# Fitting a helical minibinder to an archaeal phosphodiesterase

The starting design was a 67-residue minibinder that laid its second and third helices against an RNA 2',3'-cyclic phosphodiesterase from a Micrarchaeota archaeon.

Target: MSRKGNKKQWGNALPIHMVRCFIAVKLGEEIEAPLRELQNKAKQLDIDASFPSDFHCTLAFLGELYEDQVEKTKERLEKLQLKQTQVEVKGVGFFPNGKFIRVFWAGVKGLDEMQNSIAKALRHREEFLGHVTIARIKNPGNLSQLREIAKAYEEKEFGTTTISGVALFKSVLTAQGPQHEELFVKKLS

Starting binder: SLEEFLNTPEGKKALKDFIAIFKWYVREIKKAAKKKGGKDPEKLKKVLKELKKEFIESLKFLPYVFQ

The binder's Phe18, Ile21, Trp24, Tyr25 and Phe55 gathered around the target's loop residues Pro96, Phe100 and Pro140 and its strand residue Arg102. Binder Tyr64 and Val65 covered target Phe95, while binder Glu10 and Glu54 formed salt bridges with target Arg20 and Lys99, respectively.

Every structure and binding outcome here is a prediction from modeled complexes, not a measurement. Each trial altered the incumbent, the best binder so far, and was compared with it.

## The contact faces of helices 2 and 3

Trial 1 made Y64I, V65W and Q67N at the binder's tail, and computed binding held level. Ile64 gave up the tyrosine's packing on target Phe95, but the bulky Trp65 covered that ring along with target Pro96 and Val103. Asn67's backbone hydrogen-bonded to target His56 and Thr58. Gains and losses may have canceled.

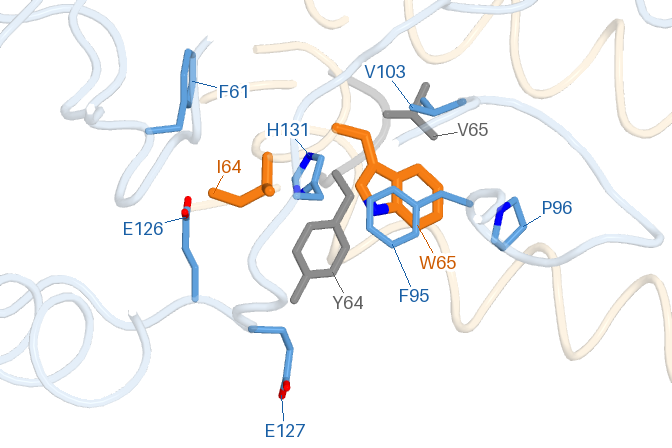
Y64I and V65W near target Phe95, Pro96 and Val103, with old side chains gray, new ones orange and target residues blue. In every panel, a dashed line is a polar contact in that particular model; the text goes by what most predictions agree on, which may be fewer bonds.

In trial 2, E10N, E54K and Y64E ranked worse. No reliable pose emerged, so only the old contacts offer clues. The changes removed the acids paired with target Arg20 and Lys99, and put a negative charge where an aromatic ring had met target Phe95.

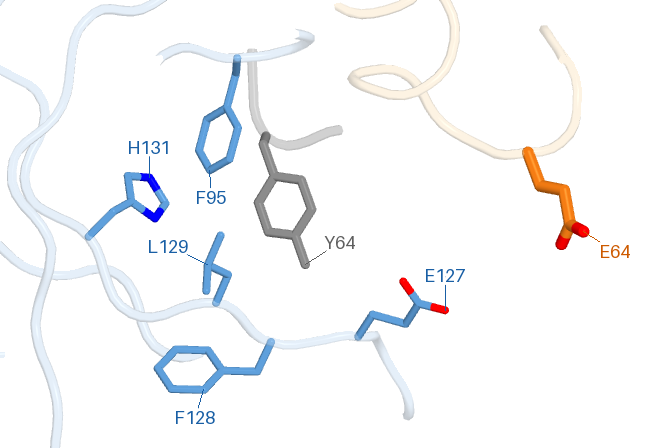
Y64E laid onto the earlier pose, near target Phe95, Glu127 and Leu129.

Trial 3, with D17Y, F18V and E54G, ranked about the same. Tyr17 only grazed the target, Val18 lost the phenylalanine's contacts with target Pro96 and Arg102, and Gly54 dropped the salt bridge. The binder shifted, bringing its Ile21 and Trp24 onto target Phe100, which perhaps compensated.

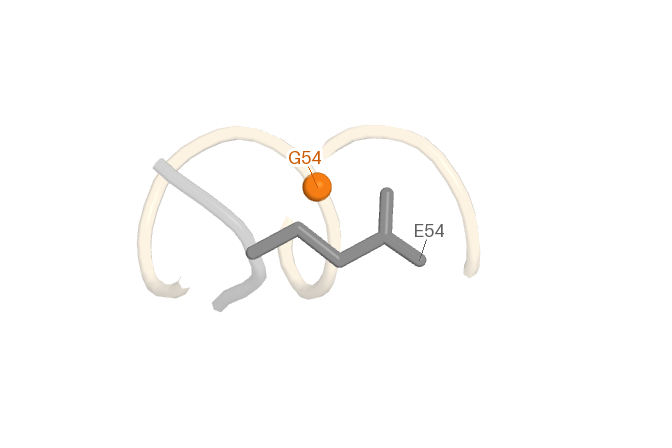
E54G, with the old binder laid onto the new pose and no target residue close enough to draw.

F18E, I21V and K36Q, all in helix 2, left computed binding essentially unchanged in trial 4. Glu18 traded packing on target Pro96 for a salt bridge with target Arg102. Val21 kept the isoleucine's partners and added target Phe100, while position 36 stayed off the interface.

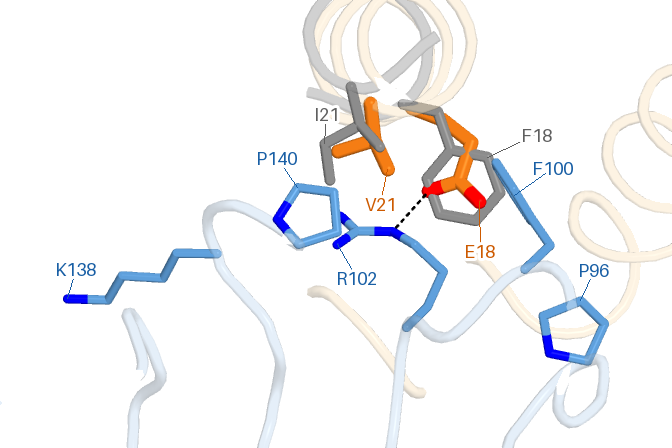
I21V and F18E beside target Phe100, Arg102 and Pro140.

Trial 5 combined E10V, E54F and F61H, and was less likely to bind, by the model. Its placement was uncertain. As in trial 2, both salt-bridging acids were gone, and a more polar ring replaced the one resting on target Pro96. Since position 54 had tolerated glycine, losing that acid alone seems an unlikely cause.

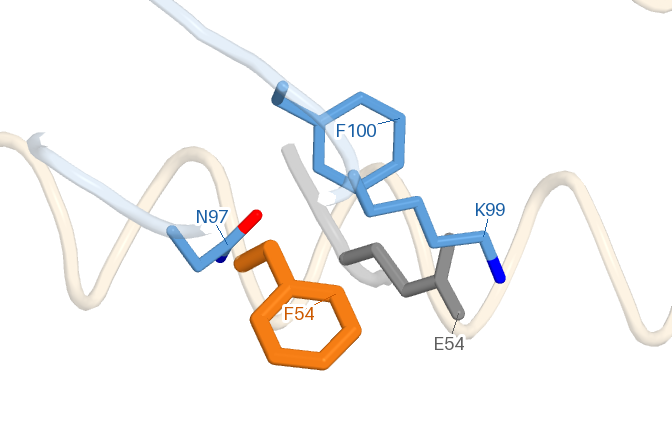
E54F near target Asn97, Lys99 and Phe100.

Computed binding went down in trial 6, with F18M, F55D and Q67I. The model found no dependable pose. The terminal glutamine had made only glancing contacts, but binder Phe55 had lain against target Phe100, and a charged aspartate would plausibly suit that greasy spot poorly.

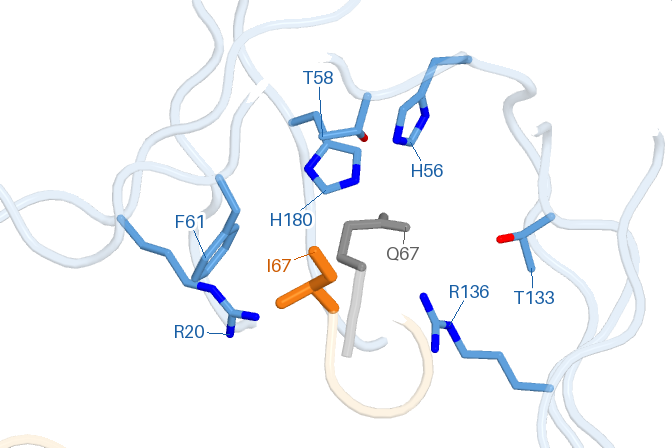
Q67I near target Thr58, Phe61 and Arg136.

With F18E, Y25M and F61I, trial 7 ranked worse and gave no trustworthy pose. Glu18 had been tolerated in trial 4, so suspicion falls on the other changes. Binder Tyr25 had touched target Phe100 and Pro140 and hydrogen-bonded to the backbone of target Lys99, a bond methionine cannot reproduce. Position 61 also lost its ring.

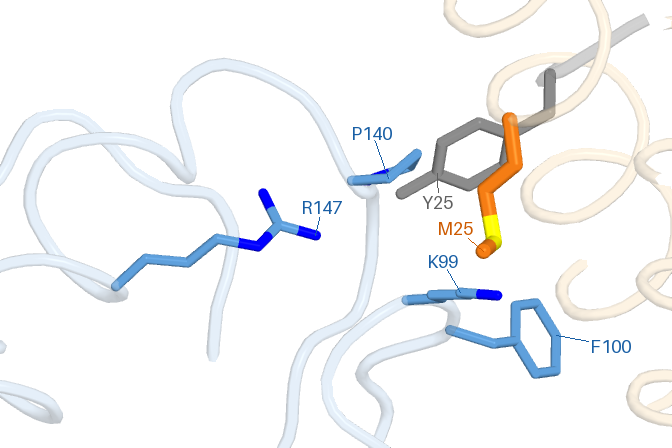
Y25M near target Lys99, Phe100 and Pro140.

Trial 8 brought in D17W, S58Y and Y64R, and computed binding fell. With the complex left uncertain, the cause is a guess. Tryptophan enlarged a marginal contact position, tyrosine may have crowded target Pro96 where the small serine had fitted, and arginine replaced the ring lying on target Phe95.

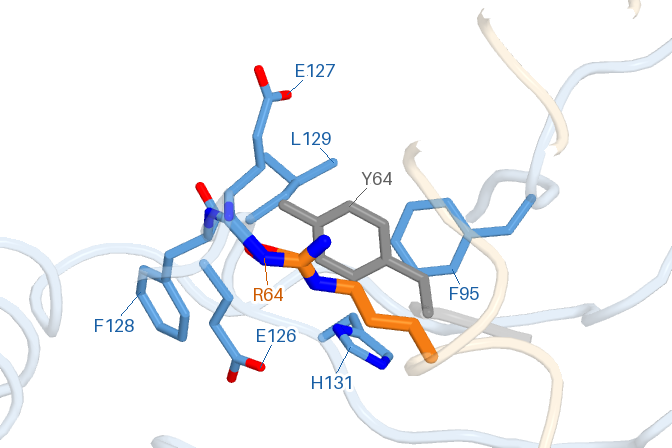
Y64R near target Phe95, Glu126 and Glu127.

## Around the target's Arg20 and Phe95

E10D, K23N and F66I ranked better in trial 9 and became part of the incumbent. The shorter Asp10, early in helix 2, kept the salt bridge to target Arg20 and also packed against it. Ile66, ending helix 3, gave up the phenylalanine's contact with target Phe61, and position 23 made no steady contact. The pose shifted, pairing binder Asp17 with target Arg102. No single change can take the credit.

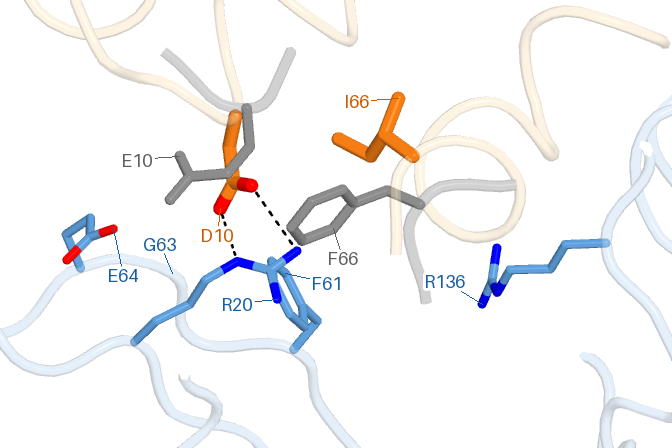
E10D and F66I near target Arg20, Phe61 and Glu64.

Trial 10 tried A20V, Y64W and V65L, and computed binding dropped sharply, with no credible pose. Binder Ala20 had lightly touched the target, while Tyr64 and Val65 had packed on target Phe95 and made backbone hydrogen bonds to target Arg136. Enlarging all three may have overfilled the interface, although position 65 had accepted tryptophan beside the smaller Ile64.

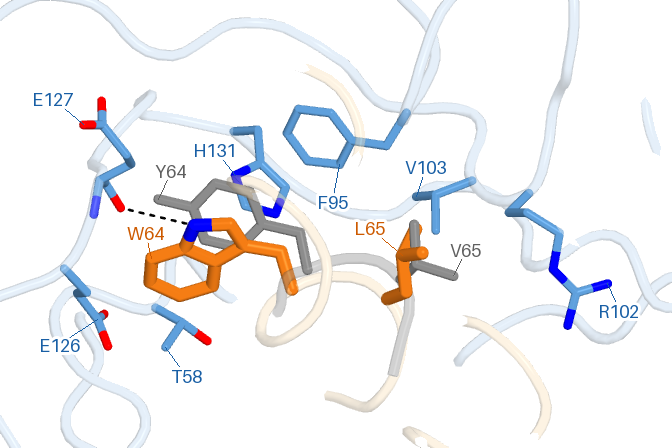
Y64W and V65L near target Phe95, Arg102 and His131.

## The middle of helix 2 and its neighbors on helix 3

Trial 11 made the single change I21V and was far more likely to bind, by the model, making it the new incumbent. Ile21 had been lying on target Pro96 and Phe100, whereas valine settled against target Arg102 and Pro140. The binder moved, and its Phe18 gained target Pro96, Phe100 and Arg102. Removing one methyl group apparently let the helix seat better. The same change had been part of the neutral trial 4, so its value probably depends on context.

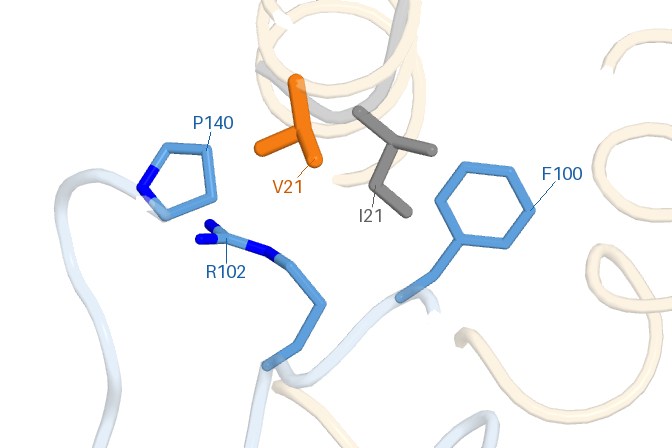
I21V, with the old binder laid onto the new pose, near target Phe100, Arg102 and Pro140.

T8S, E54D and F61Y ranked far worse in trial 12. Position 8, in a loop, had no steady contact either way. The shorter Asp54 no longer reached target Lys99, and Tyr61 kept target Phe95 but exchanged target Pro96 for Leu129. The pose shifted and binder Phe18 lost its new packing, which may explain the drop.

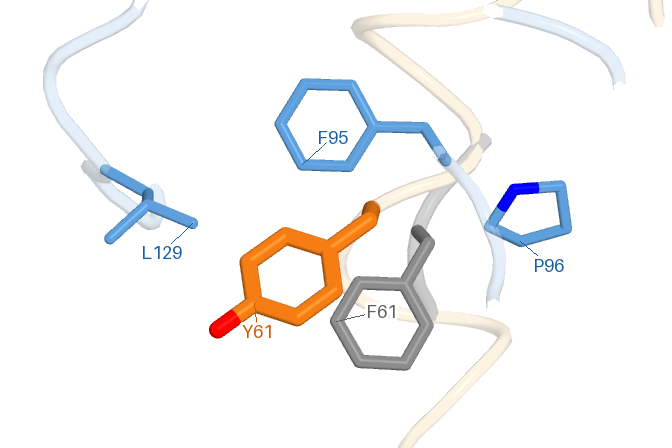
F61Y near target Phe95, Pro96 and Leu129.

In trial 13, P63K alone sent computed binding steeply down. This helix 3 proline had made no steady contact, while lysine formed a salt bridge with target Glu126 and hydrogen-bonded to the backbone of target Glu127. Yet the binder shifted and its Phe18 again lost its packing. Proline's rigidity may have shaped the end of the helix, or the new attraction may have pulled the binder askew.

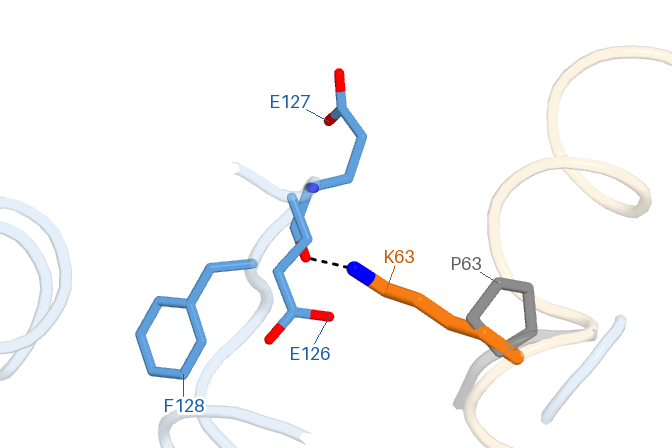
P63K beside target Glu126, Glu127 and Phe128.

## Helix 2's edges and the target's Phe100 loop

Trial 14 changed helix 2 with K13R, D17E and W24L, and ranked far worse. Glu17 gained a salt bridge with target Arg102, but Arg13 brought positive charge close to target Arg20. Leu24 touched target Pro140 without also covering Gly141, as the broad tryptophan had. Repulsion and thinner packing could both have contributed.

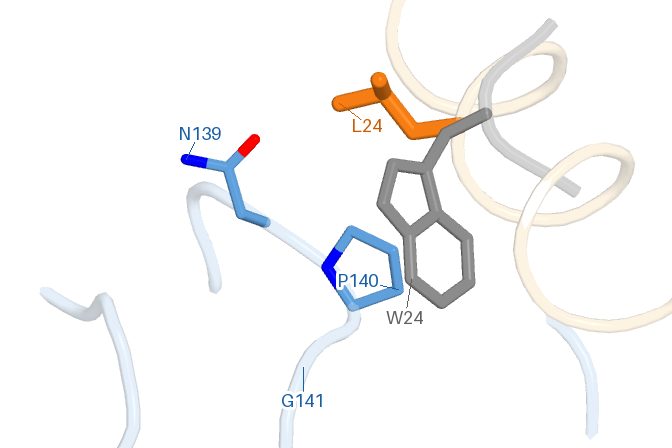
W24L beside target Asn139, Pro140 and Gly141.

Computed binding went up with F18D, E54Y and F61Y in trial 15, and these changes joined the incumbent. Asp18 stayed against target Phe100 and formed a salt bridge with target Arg102. Tyr54 gave up the glutamate's salt bridge but spread across target Asn97, Lys99 and Phe100. Tyr61 held both target Phe95 and Pro96 this time, suggesting that it had not caused trial 12's drop by itself.

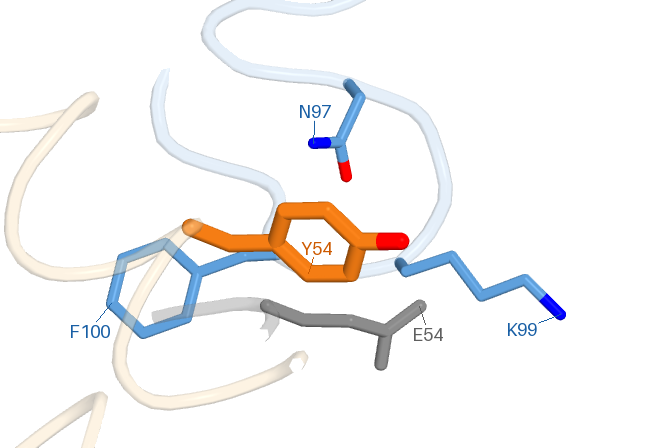
E54Y beside target Asn97, Lys99 and Phe100.

Trial 16, with N7S, D10S and Y54E, was much less likely to bind, by the model. Position 7, in helix 1, stayed clear of the target. Ser10 hydrogen-bonded to target Arg20 and Glu64 but lost the salt bridge. Glu54 recovered its pairing with target Lys99 at the cost of the tyrosine's wider packing. Either loss may have mattered.

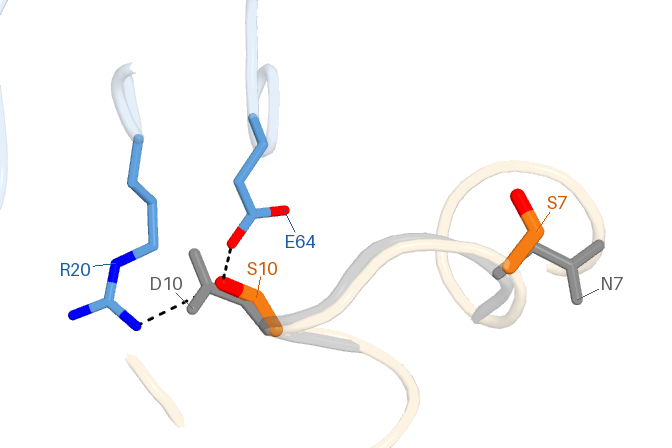
D10S and N7S, with the old binder laid onto the new pose, near target Arg20 and Glu64.

## The complex as a whole

The best design came from trial 15 and carried E10D, F18D, I21V, K23N, E54Y, F61Y and F66I. It ranked far better than the start, with a confidently modeled interface.

Final binder: SLEEFLNTPDGKKALKDDIAVFNWYVREIKKAAKKKGGKDPEKLKKVLKELKKYFIESLKYLPYVIQ

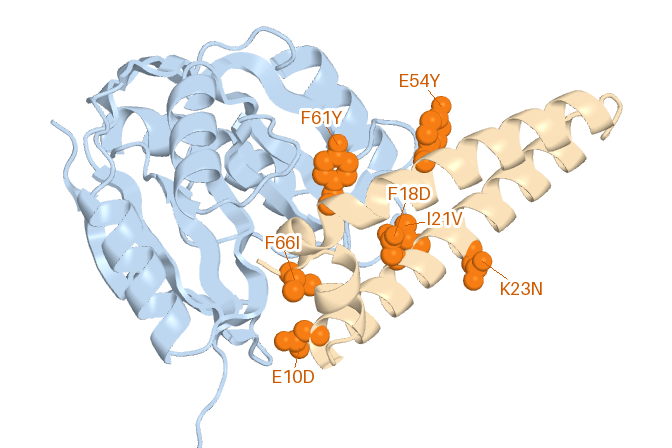
The final complex, with the target pale blue, the binder pale orange and side chains that differ from the start as orange spheres.

The predictions favor nonpolar cover for the target's loops, flanked by acids that meet its arginines. Binder position 21 did best with a compact valine against target Phe100, Arg102 and Pro140, the only gain traced to one change. Around it, the favored arrangement has binder Trp24 and Tyr25 on target Pro140, Tyr54 and Phe55 on target Phe100, and Tyr61 and Tyr64 on target Phe95. Aspartates at binder positions 10 and 18 pair with target Arg20 and Arg102, and the backbone of binder residues 64 and 65 bonds to target Arg136.

The predictions argue most directly against replacing binder Pro63 with lysine. Less certainly, because the changes came in groups, they disfavor losing the acid at binder position 10, removing the rings at 24 or 25, putting charges at 55 or 64, and adding bulk at 58 or at 64 and 65 together. A new salt bridge seems worth having only if the surrounding packing survives.